# Mutating a minibinder against a Corynebacterium toxin domain

The starting design is a helical minibinder of 79 residues, set against a polymorphic toxin type 35 domain-containing protein from Corynebacterium macginleyi.

Target sequence: MCPLSGGRALLARIGLRAAVNQFGKAQVKKAAKSYLLRQNANKWGHIMAPKHCWSKVGAKSKEQIADLLGRAMAEGHHSDHGSQARKAEWSYQGRTITATYNKNGGQISDGWVNKIGGKC

Starting design: SMTKEEKEFLEILKAVYVILKEAYREKNPEEIEELKEGFFILQLEYAIGYGGGSNELKREFKEIKKKIEKVIEEAEEEQ

This is the structural model for those sequences.
């Protein structure tokens, strides 16, 4: 048994750092997509509304949109979105995809593709 | 009791705590930012994926989260 030394701790730290980033992002994407696909027709009607411009990134189905929102959650830039929500913004195909979620519970509430000049 | 996946998640979070402390001590800003990003991502994974998990997972997560947050707060107040 030859556990801990300064060299071993450093090697574990480097390997764990890479694993934390890769593991966490993969699991966030998977969980976000699964959460979204379980939502009801009212939620999906709101997410898929024409004003949300999903056609501009080639997304037409719930599955495609949930995948893109999961990627935005995992890879995007996160910031406050009002007092009780946060948002993730992710650049994709020349557009910004935004997902919003509850600050306290992480439940994804909405998502859209940005307009340009007030229009899709 | 915790599942194997829940135990693995906690071990990763505990390691972030230990390694982040060392990164601040070594004054390695790139590693600090990577670990803080990893910490945020793990918190998001918890919220989205484990929010209905065991009470044991909830208690352990809250305890480790507080420890990591305190390390960050204290280290950055000195900067």
């Amino acid at each position: 048994m030859c556990p801990l030394s300064g060299g071993r701790a450093l090697l574990a730290r480097i390997g764990l750092r890479a694993a934390v980033n890769q593991f966490g992002k993969a699991q966030v994407k998977k969980a976000a997509k699964s959460y979204l696909l379980r939502q009801n027709a009212n939620k999906w009607g709101h997410i898929m509304a024409p004003k949300h411009c999903w056609s501009k990134v080639g997304a037409k189905s719930k599955e495609q949109i949930a995948d893109l929102l999961g990627r935005a959650m995992a890879e995007g830039h996160h910031s406050d979105h009002g007092s009780q929500a946060r948002k993730a913004e992710w650049s994709y195909q020349g557009r910004t995809i935004t997902a919003t979620y509850n600050k306290n519970g992480g439940q994804i509430s909405d998502g859209w593709v940005n307009k340009i000049g007030g229009k899709c | 009791s915790m599942t194997k996946e829940e135990k693995e998640f906690l071990e990763i979070l505990k390691a972030v705590y230990v390694i982040l402390k060392e990164a601040y001590r070594e004054k390695n800003p790139e590693e600090i930012e990577e670990l803080k990003e990893g910490f945020f991502i793990l918190q998001l994974e918890y919220a989205i994926g484990y929010g209905g998990g065991s009470n044991e997972l909830k208690r352990e997560f809250k305890e480790i989260k507080k420890k990591i947050e305190k390390v960050i707060e204290e280290a950055e107040e000195e900067q």

The binder's first helix lays Ile12, Ala15, Val16 and Ile19 across a hydrophobic patch formed by target Leu16, Val20 and Phe23. Its second helix runs from target Arg17, which pairs with binder Glu31 and Glu34, to target Val28, Met73 and Tyr101 around binder Leu44, and on to target Ala31 and Ala32 beside binder Ile48.

All structures and binding changes here are computed, not measured.

## 1. I48W

Modeling suggests that, upon I48W, the binder loses affinity for the target. Ile48 rests against target Ala31 and Ala32, whereas the tryptophan mutant cannot be placed reliably. The indole may be too bulky for this helical surface. The starting design remains the running best.

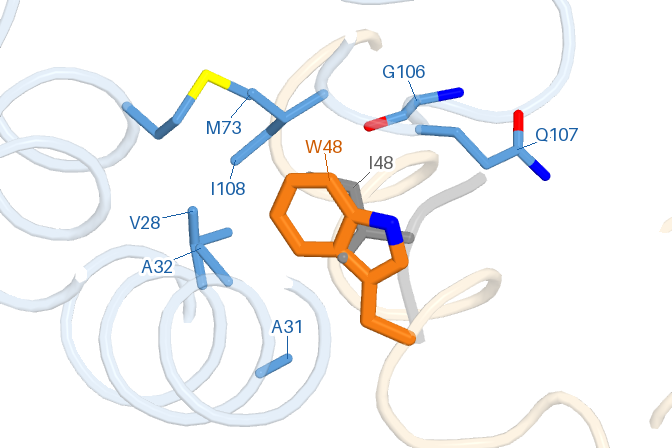
I48W near target Ala31 and Ala32, with the old side chain gray, the new one orange and target residues blue. Each close-up shows one of several predicted models, with close polar atoms joined by dashes; a bond that most other predictions lack is treated as absent in the text.

## 2. I12V

In the I12V mutant, the predicted bond with the target is stronger than in the running best. Valine, one carbon smaller, keeps isoleucine's contacts with target Val20 and Phe23. It may fit more comfortably, though the contacts show no reason for the gain. I12V is carried forward.

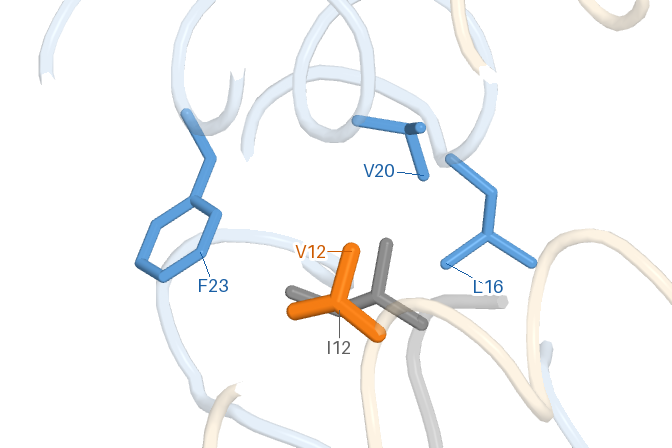
I12V beside target Leu16, Val20 and Phe23.

## 3. E11L/L44W

What E11L/L44W does to predicted binding is weaken it greatly. Glu11 touches target Gly6, and Leu44 nestles among target Val28, Met73 and Tyr101; the mutant's position is uncertain. Tryptophan plausibly overfills that pocket, but its effect cannot be separated from that of E11L.

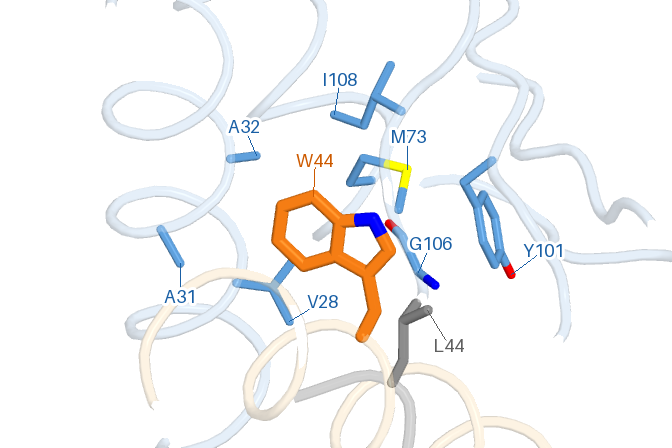
L44W among target Val28, Met73 and Tyr101.

## 4. L42Q/A47R

The L42Q/A47R mutant probably binds much worse, according to the model. Leu42 grazes target Val20, Phe23 and Gly24, while Ala47 lies against the loop at target Gly105. No dependable arrangement emerges for the mutant. A polar amide beside the hydrophobic patch or a long arginine crowding the loop could each be responsible.

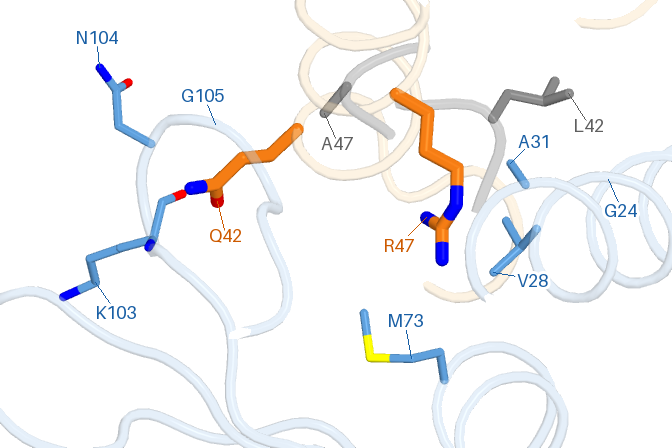
L42Q/A47R laid onto the earlier design's pose, with target Gly24, Asn104 and Gly105.

## 5. L44I

Modeling suggests that, upon L44I, the binder loses much of its affinity. Leucine's fit against target Val28, Met73 and Tyr101 gives way to an unresolved placement. Isoleucine has the same size but branches closer to the backbone, so shape appears to matter here beyond hydrophobicity.

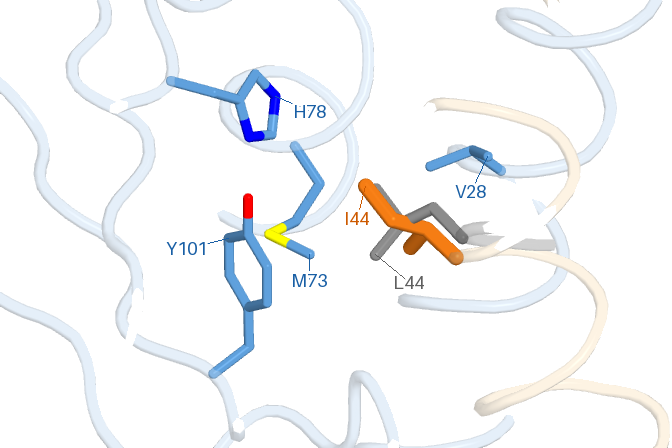
L44I near target Val28, Met73 and Tyr101.

## 6. E45F

In the E45F mutant, the computed bond is far stronger than in the running best. Glu45 lies against target Gln27; phenylalanine keeps that contact and reaches target Ala31. Binder Ile41 also gains target Val28, and binder Leu42 settles against target Phe23. Replacing a charge with a ring likely suits this largely nonpolar surface. E45F is kept.

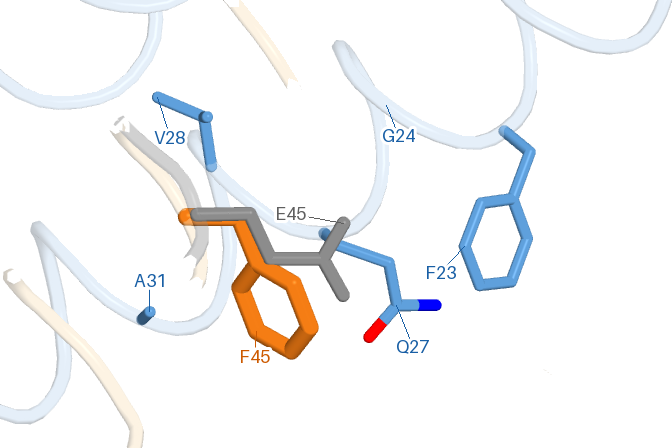
E45F beside target Gln27 and Ala31.

## 7. K4E/A15L/I41Y

K4E/A15L/I41Y is predicted to strengthen binding. Tyr41 retains isoleucine's contacts with target Gly24, Lys25 and Val28, extends to target Ala74 and His78, and hydrogen-bonds to the Ala74 backbone. Leu15 brushes target Leu16 and Val20, while position 4 makes no lasting contact. Binder Gly38 loses its backbone hydrogen bond to target Asn21.

Tyrosine's reach and hydroxyl offer an attractive explanation, but the mutation is not tested alone. All three enter the running best.

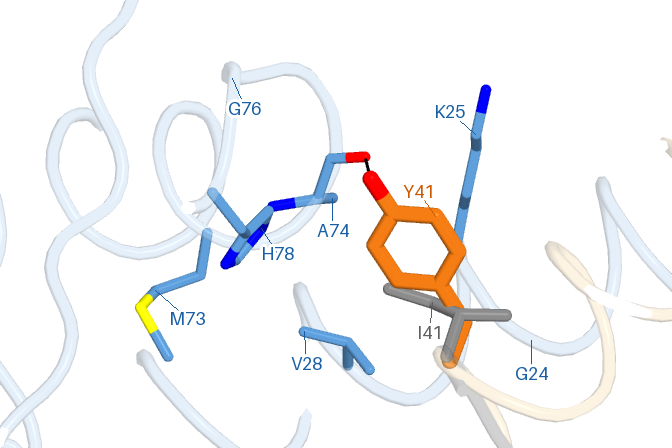
I41Y with target Lys25, Val28, Ala74 and His78.

## 8. E8W/E31M/F40Y

The E8W/E31M/F40Y mutant is expected to bind worse. Trp8 gains contact with target Phe23, Met31 stays on target Arg17, and Tyr40 keeps target His78 while adding hydrogen bonds to target Arg86 and Tyr101. However, binder Val12 loses target Val20. New hydrogen bonds need not repay the cost of shedding water or disturbing other contacts, although the cause here remains open.

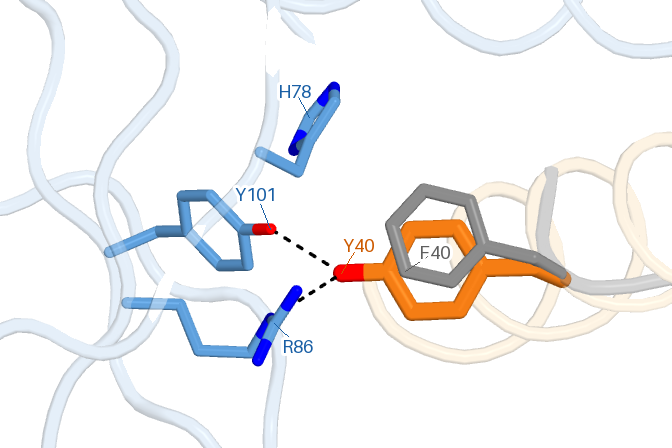
F40Y with target His78, Arg86 and Tyr101.

## 9. L13F/E31A

Modeling suggests that, upon L13F/E31A, the binder gains affinity. Neither leucine nor phenylalanine at position 13 steadily touches the target. Ala31, like the glutamate before it, contacts target Arg17, and binder Gly38 recovers its hydrogen bond to target Asn21. The helices may seat differently, through either mutation. Both are carried forward.

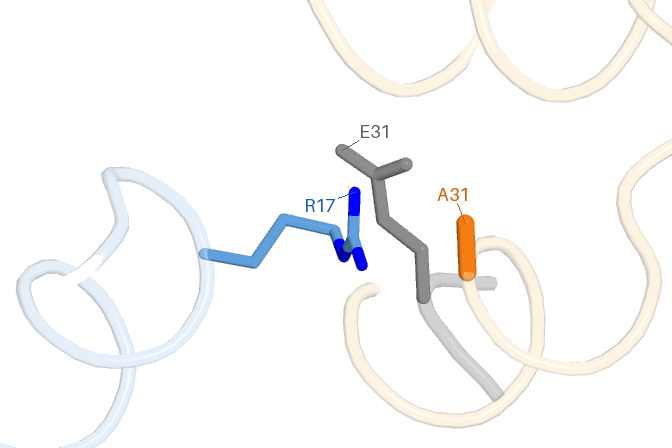
E31A beside target Arg17.

## 10. F9Q

In the F9Q mutant, the modeled bond is far weaker than in the running best. Phe9 has no steady target contact, and glutamine only skims target Gln27. Binder Leu42 gains target Gly24, but the hydrogen bond from binder Gly38 to target Asn21 disappears. Phe9 may support the binder's own fold, a role that interface contacts would miss.

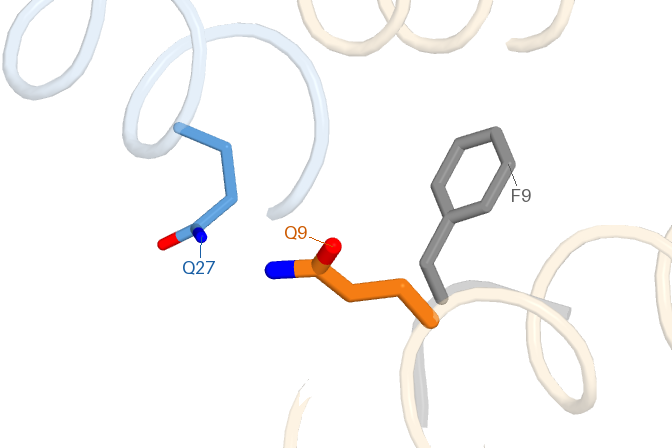
F9Q near target Gln27.

## 11. V16L/I19L

V16L/I19L is predicted to leave binding about as it is. Binder position 16 still meets target Val20, position 19 still meets target Leu16 and Arg17, and binder Leu15 now rests on target Val20. This patch seems tolerant of modest aliphatic exchanges. The running best stands.

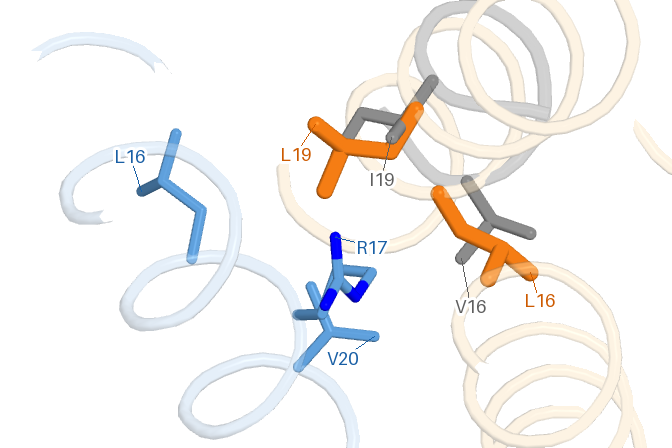
V16L/I19L against target Leu16, Arg17 and Val20.

## 12. V16L/F40M

The V16L/F40M mutant probably binds about equally well in the model. Binder Leu16 and Leu15 again contact target Val20, and methionine takes phenylalanine's place on target His78. Target Asn21 trades its hydrogen bond with binder Gly38 for one with binder Glu37. An aromatic ring seems dispensable at position 40, but neither mutation is adopted.

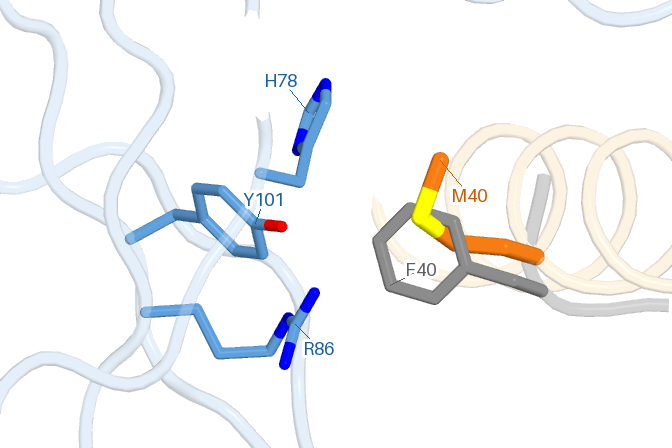
F40M near target His78, Arg86 and Tyr101.

## 13. E8I/E37K/F45P

Modeling suggests that, upon E8I/E37K/F45P, the binder loses affinity. Ile8 preserves the contact that Glu8 now makes with target Phe23. Lys37 forfeits the salt bridge to target Lys25 and scarcely reaches target Asn21. Pro45 keeps target Gln27 but exchanges Ala31 for Val28.

Binder Tyr41 and Ala47 lose target Val28 and Gly105, respectively, while binder Glu5 and Ile48 gain target Lys30 and Tyr35. Charge repulsion and a proline-distorted helix are both plausible causes.

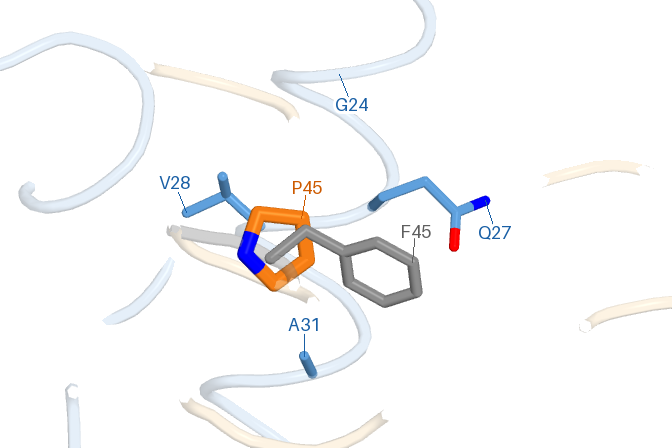
F45P near target Gln27, Val28 and Ala31.

## 14. F9Q/I48L

In the F9Q/I48L mutant, the predicted bond is far weaker than in the running best. Gln9 stays clear of the target. Leu48 keeps target Ala31 and Ala32, drops Gly106, and adds Tyr35 and Ile108. Binder Ala47 leaves target Gly105, and binder Glu22 meets target Arg13. F9Q alone gives a similarly large loss, so leucine need not be at fault.

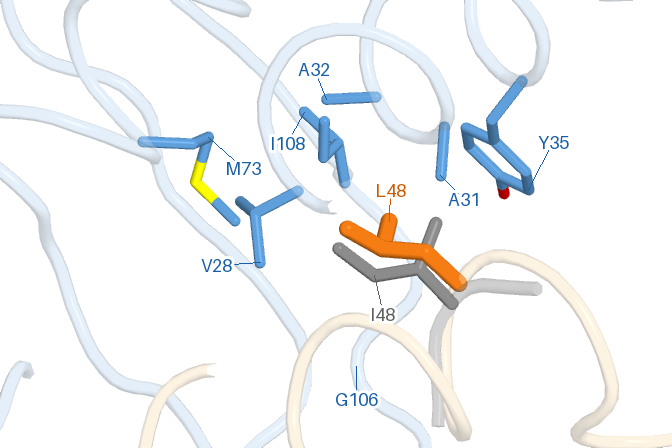
I48L among target Ala31, Ala32, Tyr35 and Ile108.

## 15. F9Q/I19L/I48L

F9Q/I19L/I48L is expected to weaken binding. Here Gln9 touches target Phe23 and hydrogen-bonds to target Gln27. Leu19 keeps target Leu16 but loses Arg17, while Leu48 retains isoleucine's partners and adds target Tyr35 and Ile108. The loss is milder than in the other F9Q mutants, yet the added contacts apparently cannot compensate for removing Phe9.

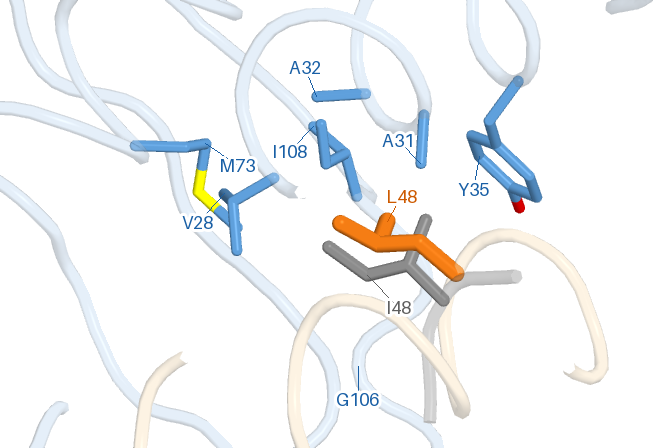
I48L with target Tyr35, Gly106 and Ile108.

## 16. I72L

The I72L mutant is predicted to bind about equally well. Position 72 lies on the binder's third helix, and neither side chain steadily contacts the target, consistent with a neutral exchange. The running best is unchanged.

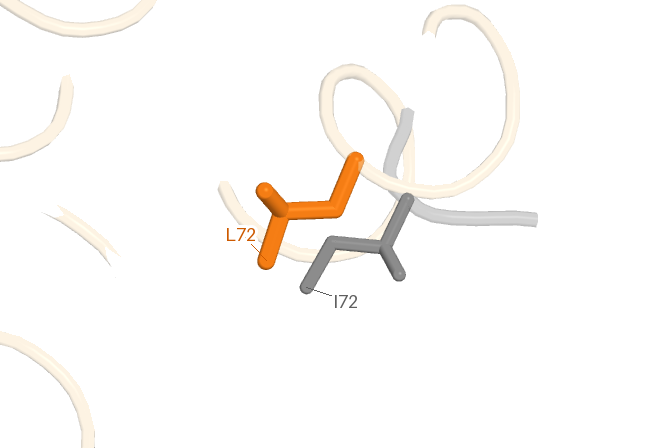
I72L, with no target residue close enough to be drawn.

## What the target wants from a binder

The best design is mutant 9, carrying K4E/I12V/L13F/A15L/E31A/I41Y/E45F. Its interface is modeled with confidence, and its predicted binding is far better than at the start.

Final design: SMTEEEKEFLEVFKLVYVILKEAYREKNPEAIEELKEGFFYLQLFYAIGYGGGSNELKREFKEIKKKIEKVIEEAEEEQ

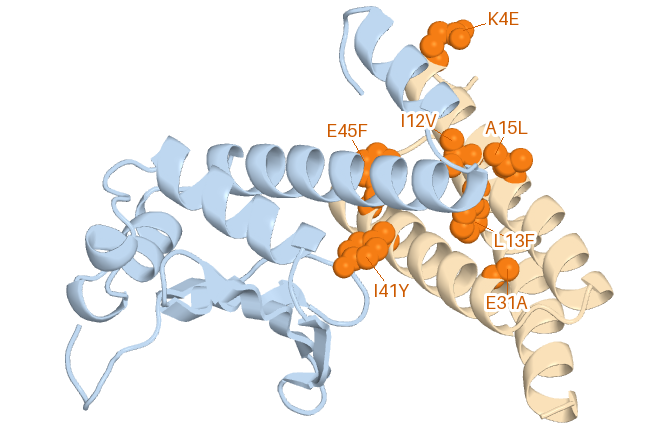
The final complex, with the target pale blue, the binder pale orange and side chains that differ from the start as orange spheres.

The predictions favor a shaped hydrophobic face on the second helix: Leu44 in the pocket of target Val28, Met73 and Tyr101, Phe45 across target Gln27 and Ala31, and an aliphatic residue at 48 against target Ala31 and Ala32. The best design also has Tyr41 reaching the target Ala74 backbone, a small Ala47 by target Gly105, and acidic Glu34 and Glu37 facing target Arg17 and Lys25, though none is tested alone.

On the first helix, the predictions favor valine at 12 and tolerate leucine at 16 and 19, over target Leu16, Val20 and Phe23. They also favor keeping Phe9, despite its lack of steady target contact.

They argue against isoleucine at 44, tryptophan at 48 and glutamine at 9. On the weaker evidence of combined mutants, they also discourage tryptophan at 44, glutamine at 42, arginine at 47, lysine at 37 and proline at 45.